# Mutations in a nanobody modeled against a Microcella response regulator

The target was a response regulator containing a CheY-like receiver, from Microcella: MAAPDRPATVVVADDDDLVRTVLRMALSSMSLTVREAADSRALAAAVDDGAVDLTILDISIPGPGLAANVALVREAAPDARILILSGDTEVPASEAPLIDDFARKPIDLDELRSRVSHLLGTPSASTP

The starting nanobody, numbered sequentially along its chain, was: DVQLVESGGGLVHPGGSLRLSCAASGRTDSGLVTGWFRQAPGKDREFVAAIDGYGELAYYADSVQGRFTISRDNDKNSVYLQMNSLKPEDTAVYYCAAKPNLRGYNEPEEYDYWGRGTQVTVSS

Computed backbone of the complex, before any changes:
Amino acid sequence: MAAPDRPATVVVADDDDLVRTVLRMALSSMSLTVREAADSRALAAAVDDGAVDLTILDISIPGPGLAANVALVREAAPDARILILSGDTEVPASEAPLIDDFARKPIDLDELRSRVSHLLGTPSASTP
Amino acid sequence: DVQLVESGGGLVHPGGSLRLSCAASGRTDSGLVTGWFRQAPGKDREFVAAIDGYGELAYYADSVQGRFTISRDNDKNSVYLQMNSLKPEDTAVYYCAAKPNLRGYNEPEEYDYWGRGTQVTVSS
Repeated sequence: MAAPDRPATVVVADDDDLVRTVLRMALSSMSLTVREAADSRALAAAVDDGAVDLTILDISIPGPGLAANVALVREAAPDARILILSGDTEVPASEAPLIDDFARKPIDLDELRSRVSHLLGTPSASTP
Repeated sequence: DVQLVESGGGLVHPGGSLRLSCAASGRTDSGLVTGWFRQAPGKDREFVAAIDGYGELAYYADSVQGRFTISRDNDKNSVYLQMNSLKPEDTAVYYCAAKPNLRGYNEPEEYDYWGRGTQVTVSS
């Protein structure tokens, strides 16, 4: 693959404009390509628009619900990581094995960066 | 790499309690998911419980729901399984295991690191 590192691509999916802006700004220091989505239709478009390494998905984003949104991401980007953000909604047991991480809102921005780095930084060279 | 050491197994009467510990060392970055699995003689290894790397999510097999509690102490790099109301059917070798994320937390083949196991025997 390209010797100059292609930045990892992160989709930020949340219907709250301010939240998306804060998340994009928090991630700007990490040399990432960020795509945004305000609902499930935009999420589908964002994950289809080329390689995606991580989706940060608000659990309550408008659309067909968590299970359908997780399936949508998995179908389009089977190897992408999924971080669920939620204020007070729990991830059902049926969905938890299909996601990679979960965090409560509000999230400290240093913690967000740490979680993103962890999810993207699983090194292939130190594979099990 | 990550090394996992289970402790706390033993012999206990039905209805009794045990607390298992899984101590992790090595590359114990935050985010590491820990699961407990068990294997009785002549049976396949089965999922018991899992906790995410941040202690926010815990999941249980139906057979232990309400009796077992998984918890995490990140300061000690340890995960605990509190087992109450133990039954003879809980007799098994208990293994802790770890993986970098939640995906497939209930599947033993998805785990990268494993302890050697600790025996739990529930008997009169």

The site ran from the target's helical Ala96 and Pro97, through a loop (Ile99, Asp100), into a strand (Asp101, Phe102), with Arg115 and His118 on another helix. Binder CDR3 hydrogen-bonded to the backbone of Pro97, Ile99 and Asp100, CDR2 lay against the strand, and CDR1 reached His118. All complexes were modeled, so every outcome is a prediction rather than a measurement. The starting design was the first lead.

## 1. Positions 31, 52 and 102

This mutant had lysine in place of Gly31, glutamate in place of Asp52 and tyrosine in place of Leu102. On the target, the glycine had grazed His118, the aspartate had neighbored like-charged Asp101, and the leucine had contacted Ile99, Asp100 and Asp101. By the model, binding became far less likely. No reliable pose emerged to identify the cause.

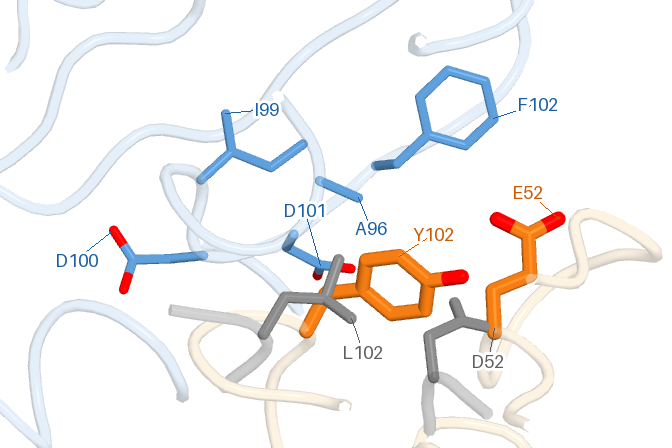
Binder mutations Leu102Tyr and Asp52Glu near target Ile99, Asp100 and Asp101, with old side chains gray, new ones orange and target residues blue. Only one of the repeated predictions is pictured each time, with dashes for its possible hydrogen bonds; only those that persist from model to model count as bonds in the text.

## 2. Positions 31, 56 and 102

Serine went in place of Gly31, and isoleucine in place of both Glu56 and Leu102. The glutamate had formed a salt bridge with target Arg115, close to like-charged Glu111. The mutant was predicted to be much less likely to bind. Its placement was uncertain, and the three effects were inseparable.

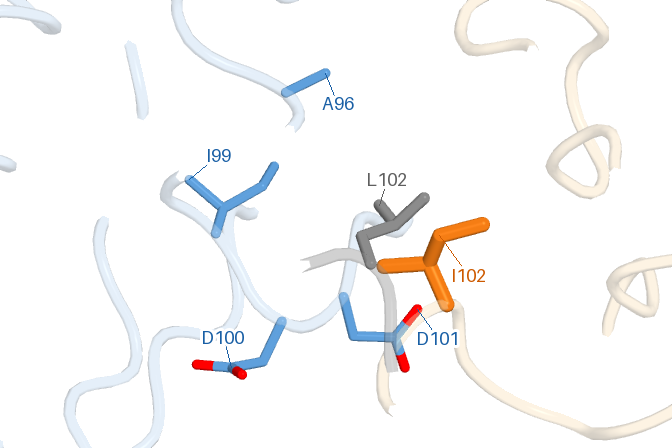
Binder Leu102Ile beside target Ile99, Asp100 and Asp101.

## 3. Position 54

Histidine was put in place of Tyr54, which had rested against target Asp101 and Arg115. The model judged binding less likely and found no dependable pose. The smaller ring may have covered those residues less well.

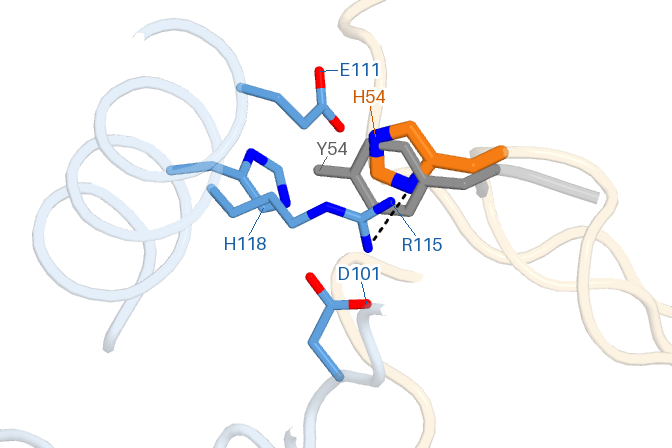
Binder Tyr54His near target Asp101 and Arg115.

## 4. Positions 57, 105 and 106

The mutations were isoleucine in place of Leu57, tryptophan in place of Tyr105 and aspartate in place of Asn106. The old residues had respectively touched target Phe102, covered Ala96 and Pro97, and brushed Pro97. The modeled likelihood of binding fell steeply. Without a trustworthy pose, the cause remained open.

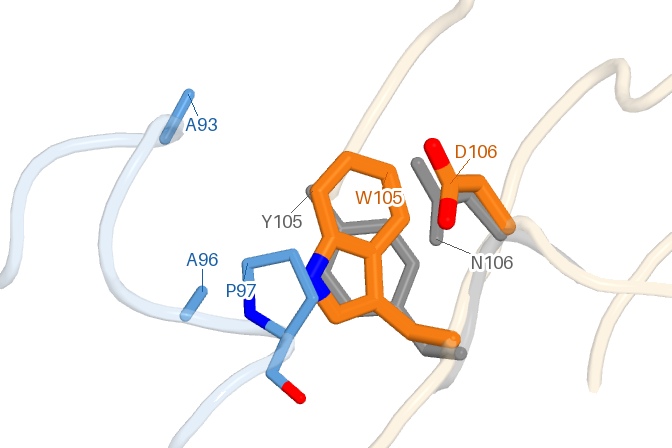
Binder Tyr105Trp and Asn106Asp, overlaid on the earlier pose, near target Ala96 and Pro97.

## 5. Position 54

Aspartate in place of Tyr54 removed the ring lying against target Asp101 and Arg115. Binding was far less likely, by the model, and no pose was convincing. A short carboxylate probably sacrificed packing and may have repelled Asp101.

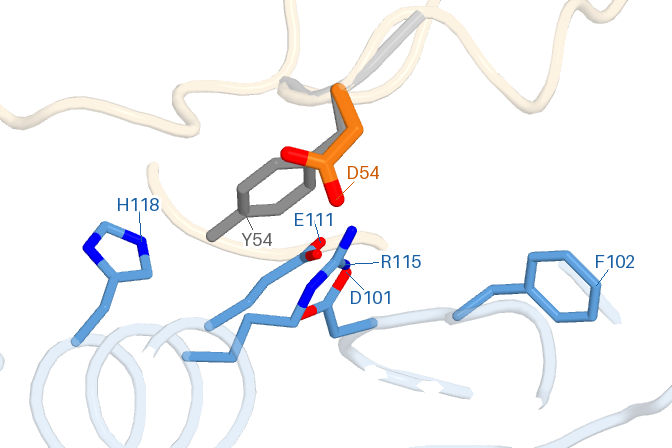
Binder Tyr54Asp, overlaid on the earlier pose, near target Asp101 and Arg115.

## 6. Position 59

Isoleucine stood in place of Tyr59, which had contacted target Ala96. The model found binding about as likely as before, and the lead stayed. Isoleucine kept the contact, suggesting that a nonpolar surface sufficed, while binder Glu56 reached target Phe102.

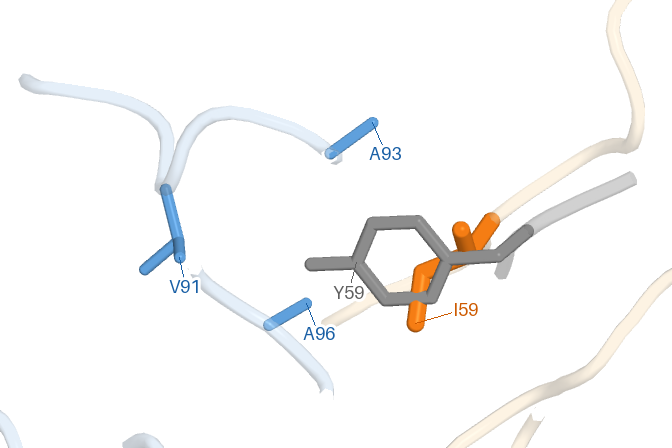
Binder Tyr59Ile beside target Val91, Ala93 and Ala96.

## 7. Position 105

Phenylalanine in place of Tyr105 removed the hydroxyl from the ring covering target Ala96 and Pro97. More likely to bind by the model, this mutant became the current lead. Both contacts persisted, and binder Pro100 gained one with target Thr122. The nonpolar patch apparently needed no hydroxyl.

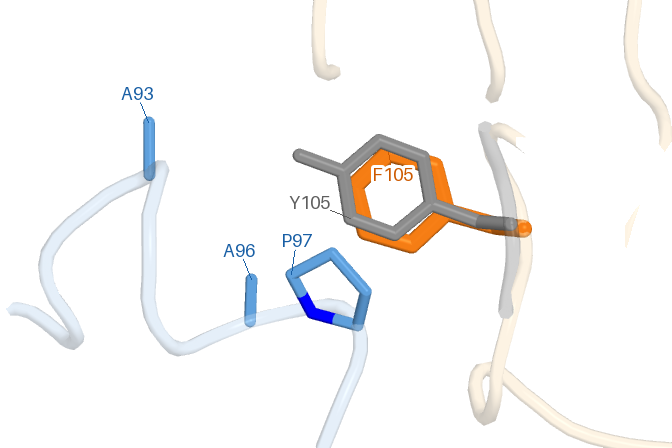
Binder Tyr105Phe beside target Ala96 and Pro97.

## 8. Positions 101, 102 and 105

This mutant carried leucine in place of Asn101, phenylalanine in place of Leu102 and tyrosine in place of Phe105. The outgoing residues had respectively touched target Asp100, Ile99 through Asp101, and Ala96 with Pro97. Predicted binding became more likely, and all three mutations were carried forward.

Leu101 now met target Arg81 and Thr122. Binder Phe102 lay against target Ala96 and Asp100, keeping the backbone hydrogen bond to the latter, and Tyr59 bonded to target Val91's backbone. The binder's Glu56 salt bridge and Ser30 bond to target His118 disappeared. Broader packing may have compensated, although no mutation could be credited alone.

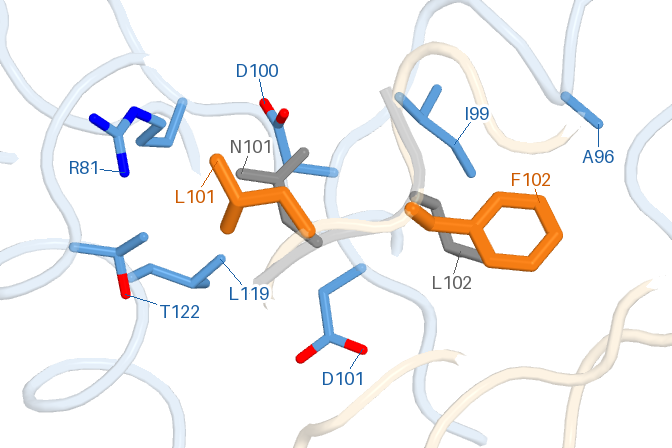
Binder Leu102Phe and Asn101Leu near target Arg81, Ala96, Asp100 and Thr122.

## 9. Positions 54, 103 and 105

Proline went in place of Tyr54, and asparagine in place of both Arg103 and Tyr105. Besides the tyrosines' packing, this altered an arginine that had contacted target Arg74 and Leu98, bonded to Ala80's backbone and salt-bridged Asp100. The model rated binding far less likely and gave no credible pose. Shrinking three large side chains plausibly removed too much interface.

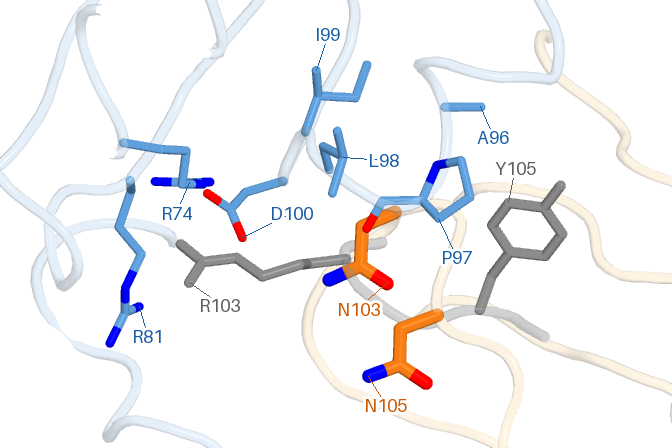
Binder Arg103Asn and Tyr105Asn, overlaid on the earlier pose, near target Arg74, Pro97 and Asp100.

## 10. Position 101

Threonine was introduced in place of Leu101, which had leaned on target Arg81 and Thr122. The modeled chance of binding rose, making this the current lead. Thr101 touched Arg81 and Asp100 and hydrogen-bonded to the latter, so a small hydroxyl side chain seemingly suited this charged spot. Binder Asp29 gained contact with target His118. Binder Arg103 lost its salt bridge and Ala80 bond, but also its proximity to like-charged target Arg81.

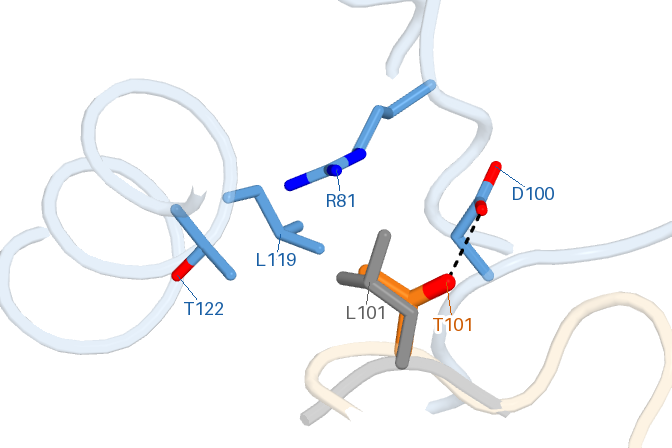
Binder Leu101Thr near target Arg81, Asp100 and Thr122.

## 11. Position 104

Serine was tried in place of Gly104, whose backbone had bonded to that of target Pro97. Binding was roughly as likely by the model, leaving the lead unchanged. The bond survived, presumably because it required no particular side chain.

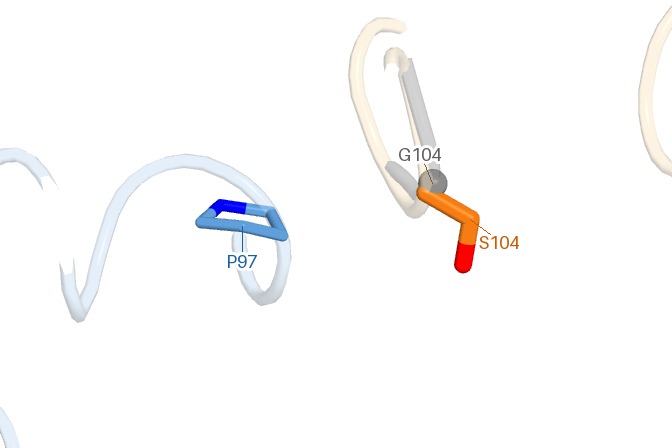
Binder Gly104Ser beside target Pro97.

## 12. Positions 57, 101 and 103

Valine went in place of Leu57, and serine in place of both Thr101 and Arg103. On the target, these had respectively contacted Phe102, Arg81 with Asp100, and Arg74, Pro78's backbone and Asp100. The mutant was much less likely to bind, by the model. Valine retained its contact and both serines hydrogen-bonded to Asp100, but Ser103 reached neither Arg74 nor Pro78. Binder residues 29, 54 and 102 also shed contacts, so lost packing may have outweighed the polar gains.

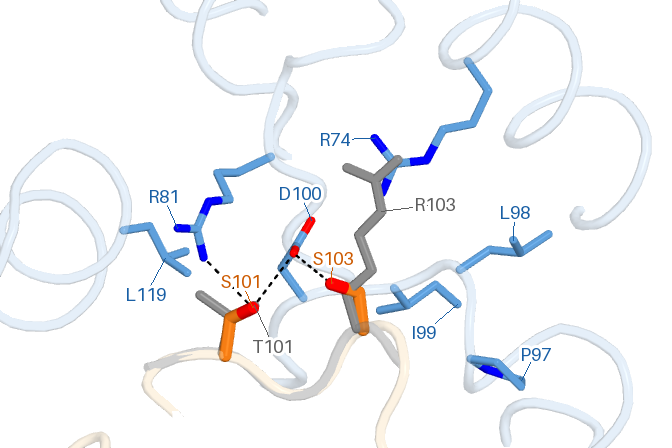
Binder Arg103Ser and Thr101Ser near target Arg74, Arg81 and Asp100.

## 13. Positions 31, 32 and 102

The mutations were leucine in place of Gly31, arginine in place of Leu32 and leucine in place of Phe102. The first two positions had skimmed target His118, and the ring had touched Ala96 and Asp100. The predicted likelihood of binding dropped sharply. Arg32 contacted His118, Leu31 found no stable partner, and Leu102 exchanged Ala96 for Ile99. Binder Asp29, Tyr54 and Tyr59 each lost an interaction, perhaps because the bulkier CDR1 shifted the fit.

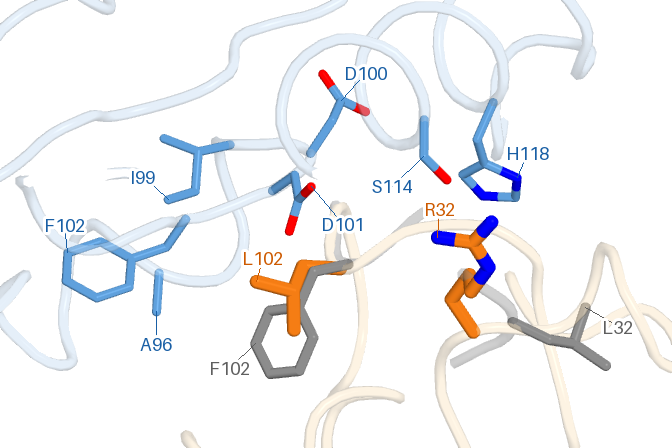
Binder Phe102Leu and Leu32Arg near target Ala96, Ile99, Asp100 and His118.

## 14. Position 54

Leucine was set in place of Tyr54, the partner of target Asp101 and Arg115. The model made binding far less likely, with no secure pose. Hydrophobicity alone apparently could not substitute for the phenolic ring.

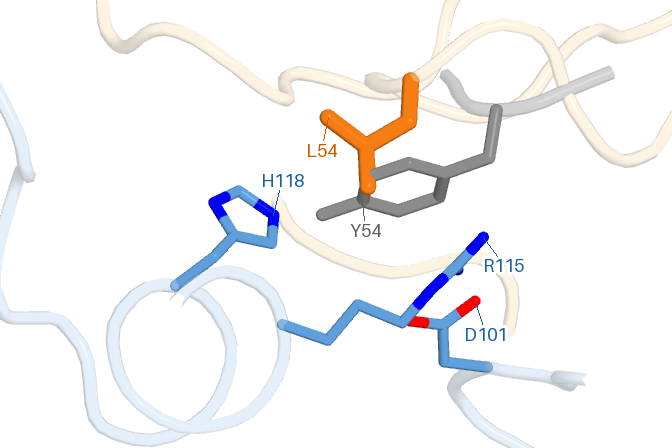
Binder Tyr54Leu near target Asp101 and Arg115.

## 15. Position 102

Methionine in place of binder Phe102 removed the ring contacting target Ala96 and Asp100. The predicted likelihood of binding hardly moved, and the lead stood. Met102 kept only the backbone bond to Asp100. Binder Tyr54 and Tyr59 lost contacts, possibly offset by Glu56 regaining its salt bridge to target Arg115.

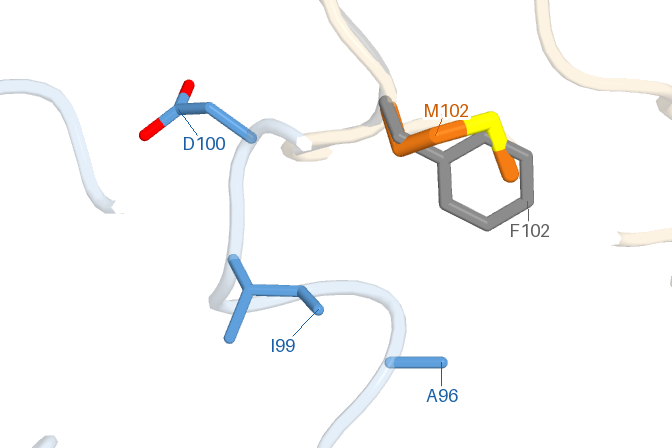
Binder Phe102Met near target Ala96, Ile99 and Asp100.

## 16. Positions 54, 103 and 105

This mutant had methionine in place of Tyr54, lysine in place of Arg103 and proline in place of Tyr105. Their target partners had respectively included Asp101 and Arg115, Arg74 and Pro78, and Ala96 and Pro97. By the model, it was much less likely to bind. Methionine lost Asp101, lysine lost the Pro78 hydrogen bond, and proline lost Ala96. New contacts from binder Glu56, Leu57 and Lys103 seemingly could not compensate.

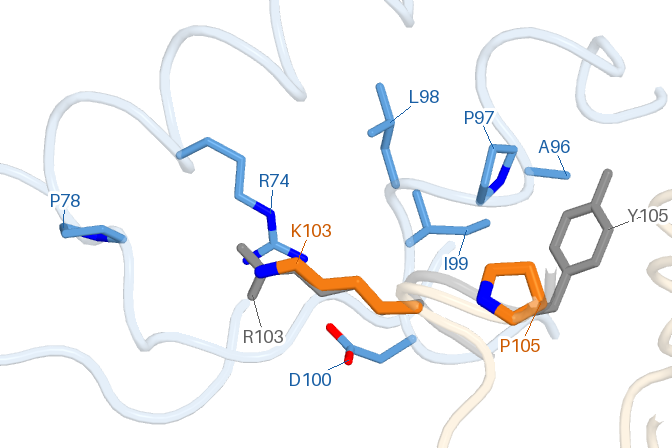
Binder Arg103Lys and Tyr105Pro near target Arg74, Pro78, Ala96 and Pro97.

## 17. Position 100

Isoleucine was used in place of Pro100, which had touched target Thr122 and bonded through its backbone to His118. Modeled binding was about equally likely, so the mutation was not retained. Isoleucine kept the bond and packed against His118 instead of Thr122, an apparently even exchange. Binder Glu56 gained a salt bridge to target Arg104.

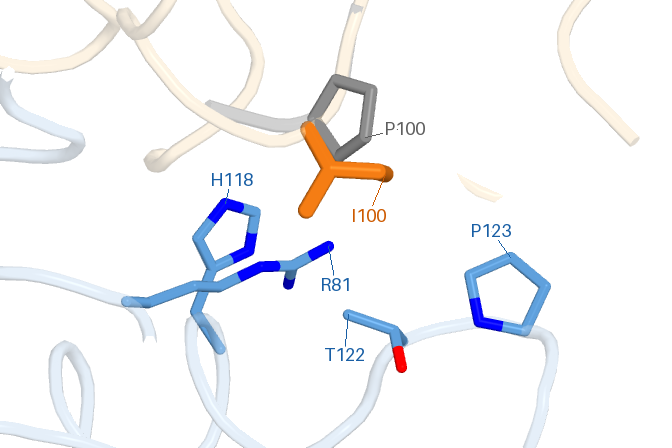
Binder Pro100Ile near target His118 and Thr122.

## Final design and target preferences

Mutant 10 was the best overall, predicted with a confident interface to be far more likely to bind than the starting design. It carried threonine in place of Asn101 and phenylalanine in place of Leu102: DVQLVESGGGLVHPGGSLRLSCAASGRTDSGLVTGWFRQAPGKDREFVAAIDGYGELAYYADSVQGRFTISRDNDKNSVYLQMNSLKPEDTAVYYCAAKPTFRGYNEPEEYDYWGRGTQVTVSS

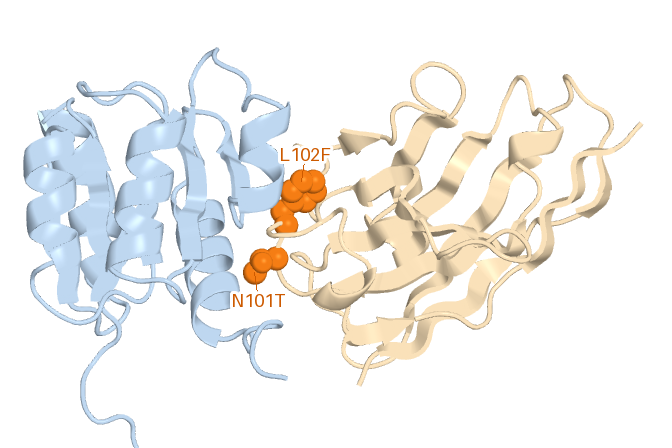
The final complex, with the target pale blue, the binder pale orange and side chains differing from the start as orange spheres.

The predictions favored a CDR3 whose residues 102 to 104 paired with the backbone of target Asp100, Ile99 and Pro97. Threonine suited binder position 101, between target Arg81 and Asp100. Phenylalanine or methionine served at 102, and an aromatic ring at 105 covered target Ala96 and Pro97. Arg103 appeared worth keeping for its reach, although it was never changed alone.

In CDR2, the predictions favored tyrosine at 54 against target Asp101 and Arg115, with Leu57 retained against target Phe102. Binder positions 59, 100 and 104 tolerated the substitutions tried, and Glu56's salt bridge seemed dispensable. The predictions argued most clearly against replacing Tyr54 and, from combined mutations only, against shortening Arg103 or enlarging Gly31.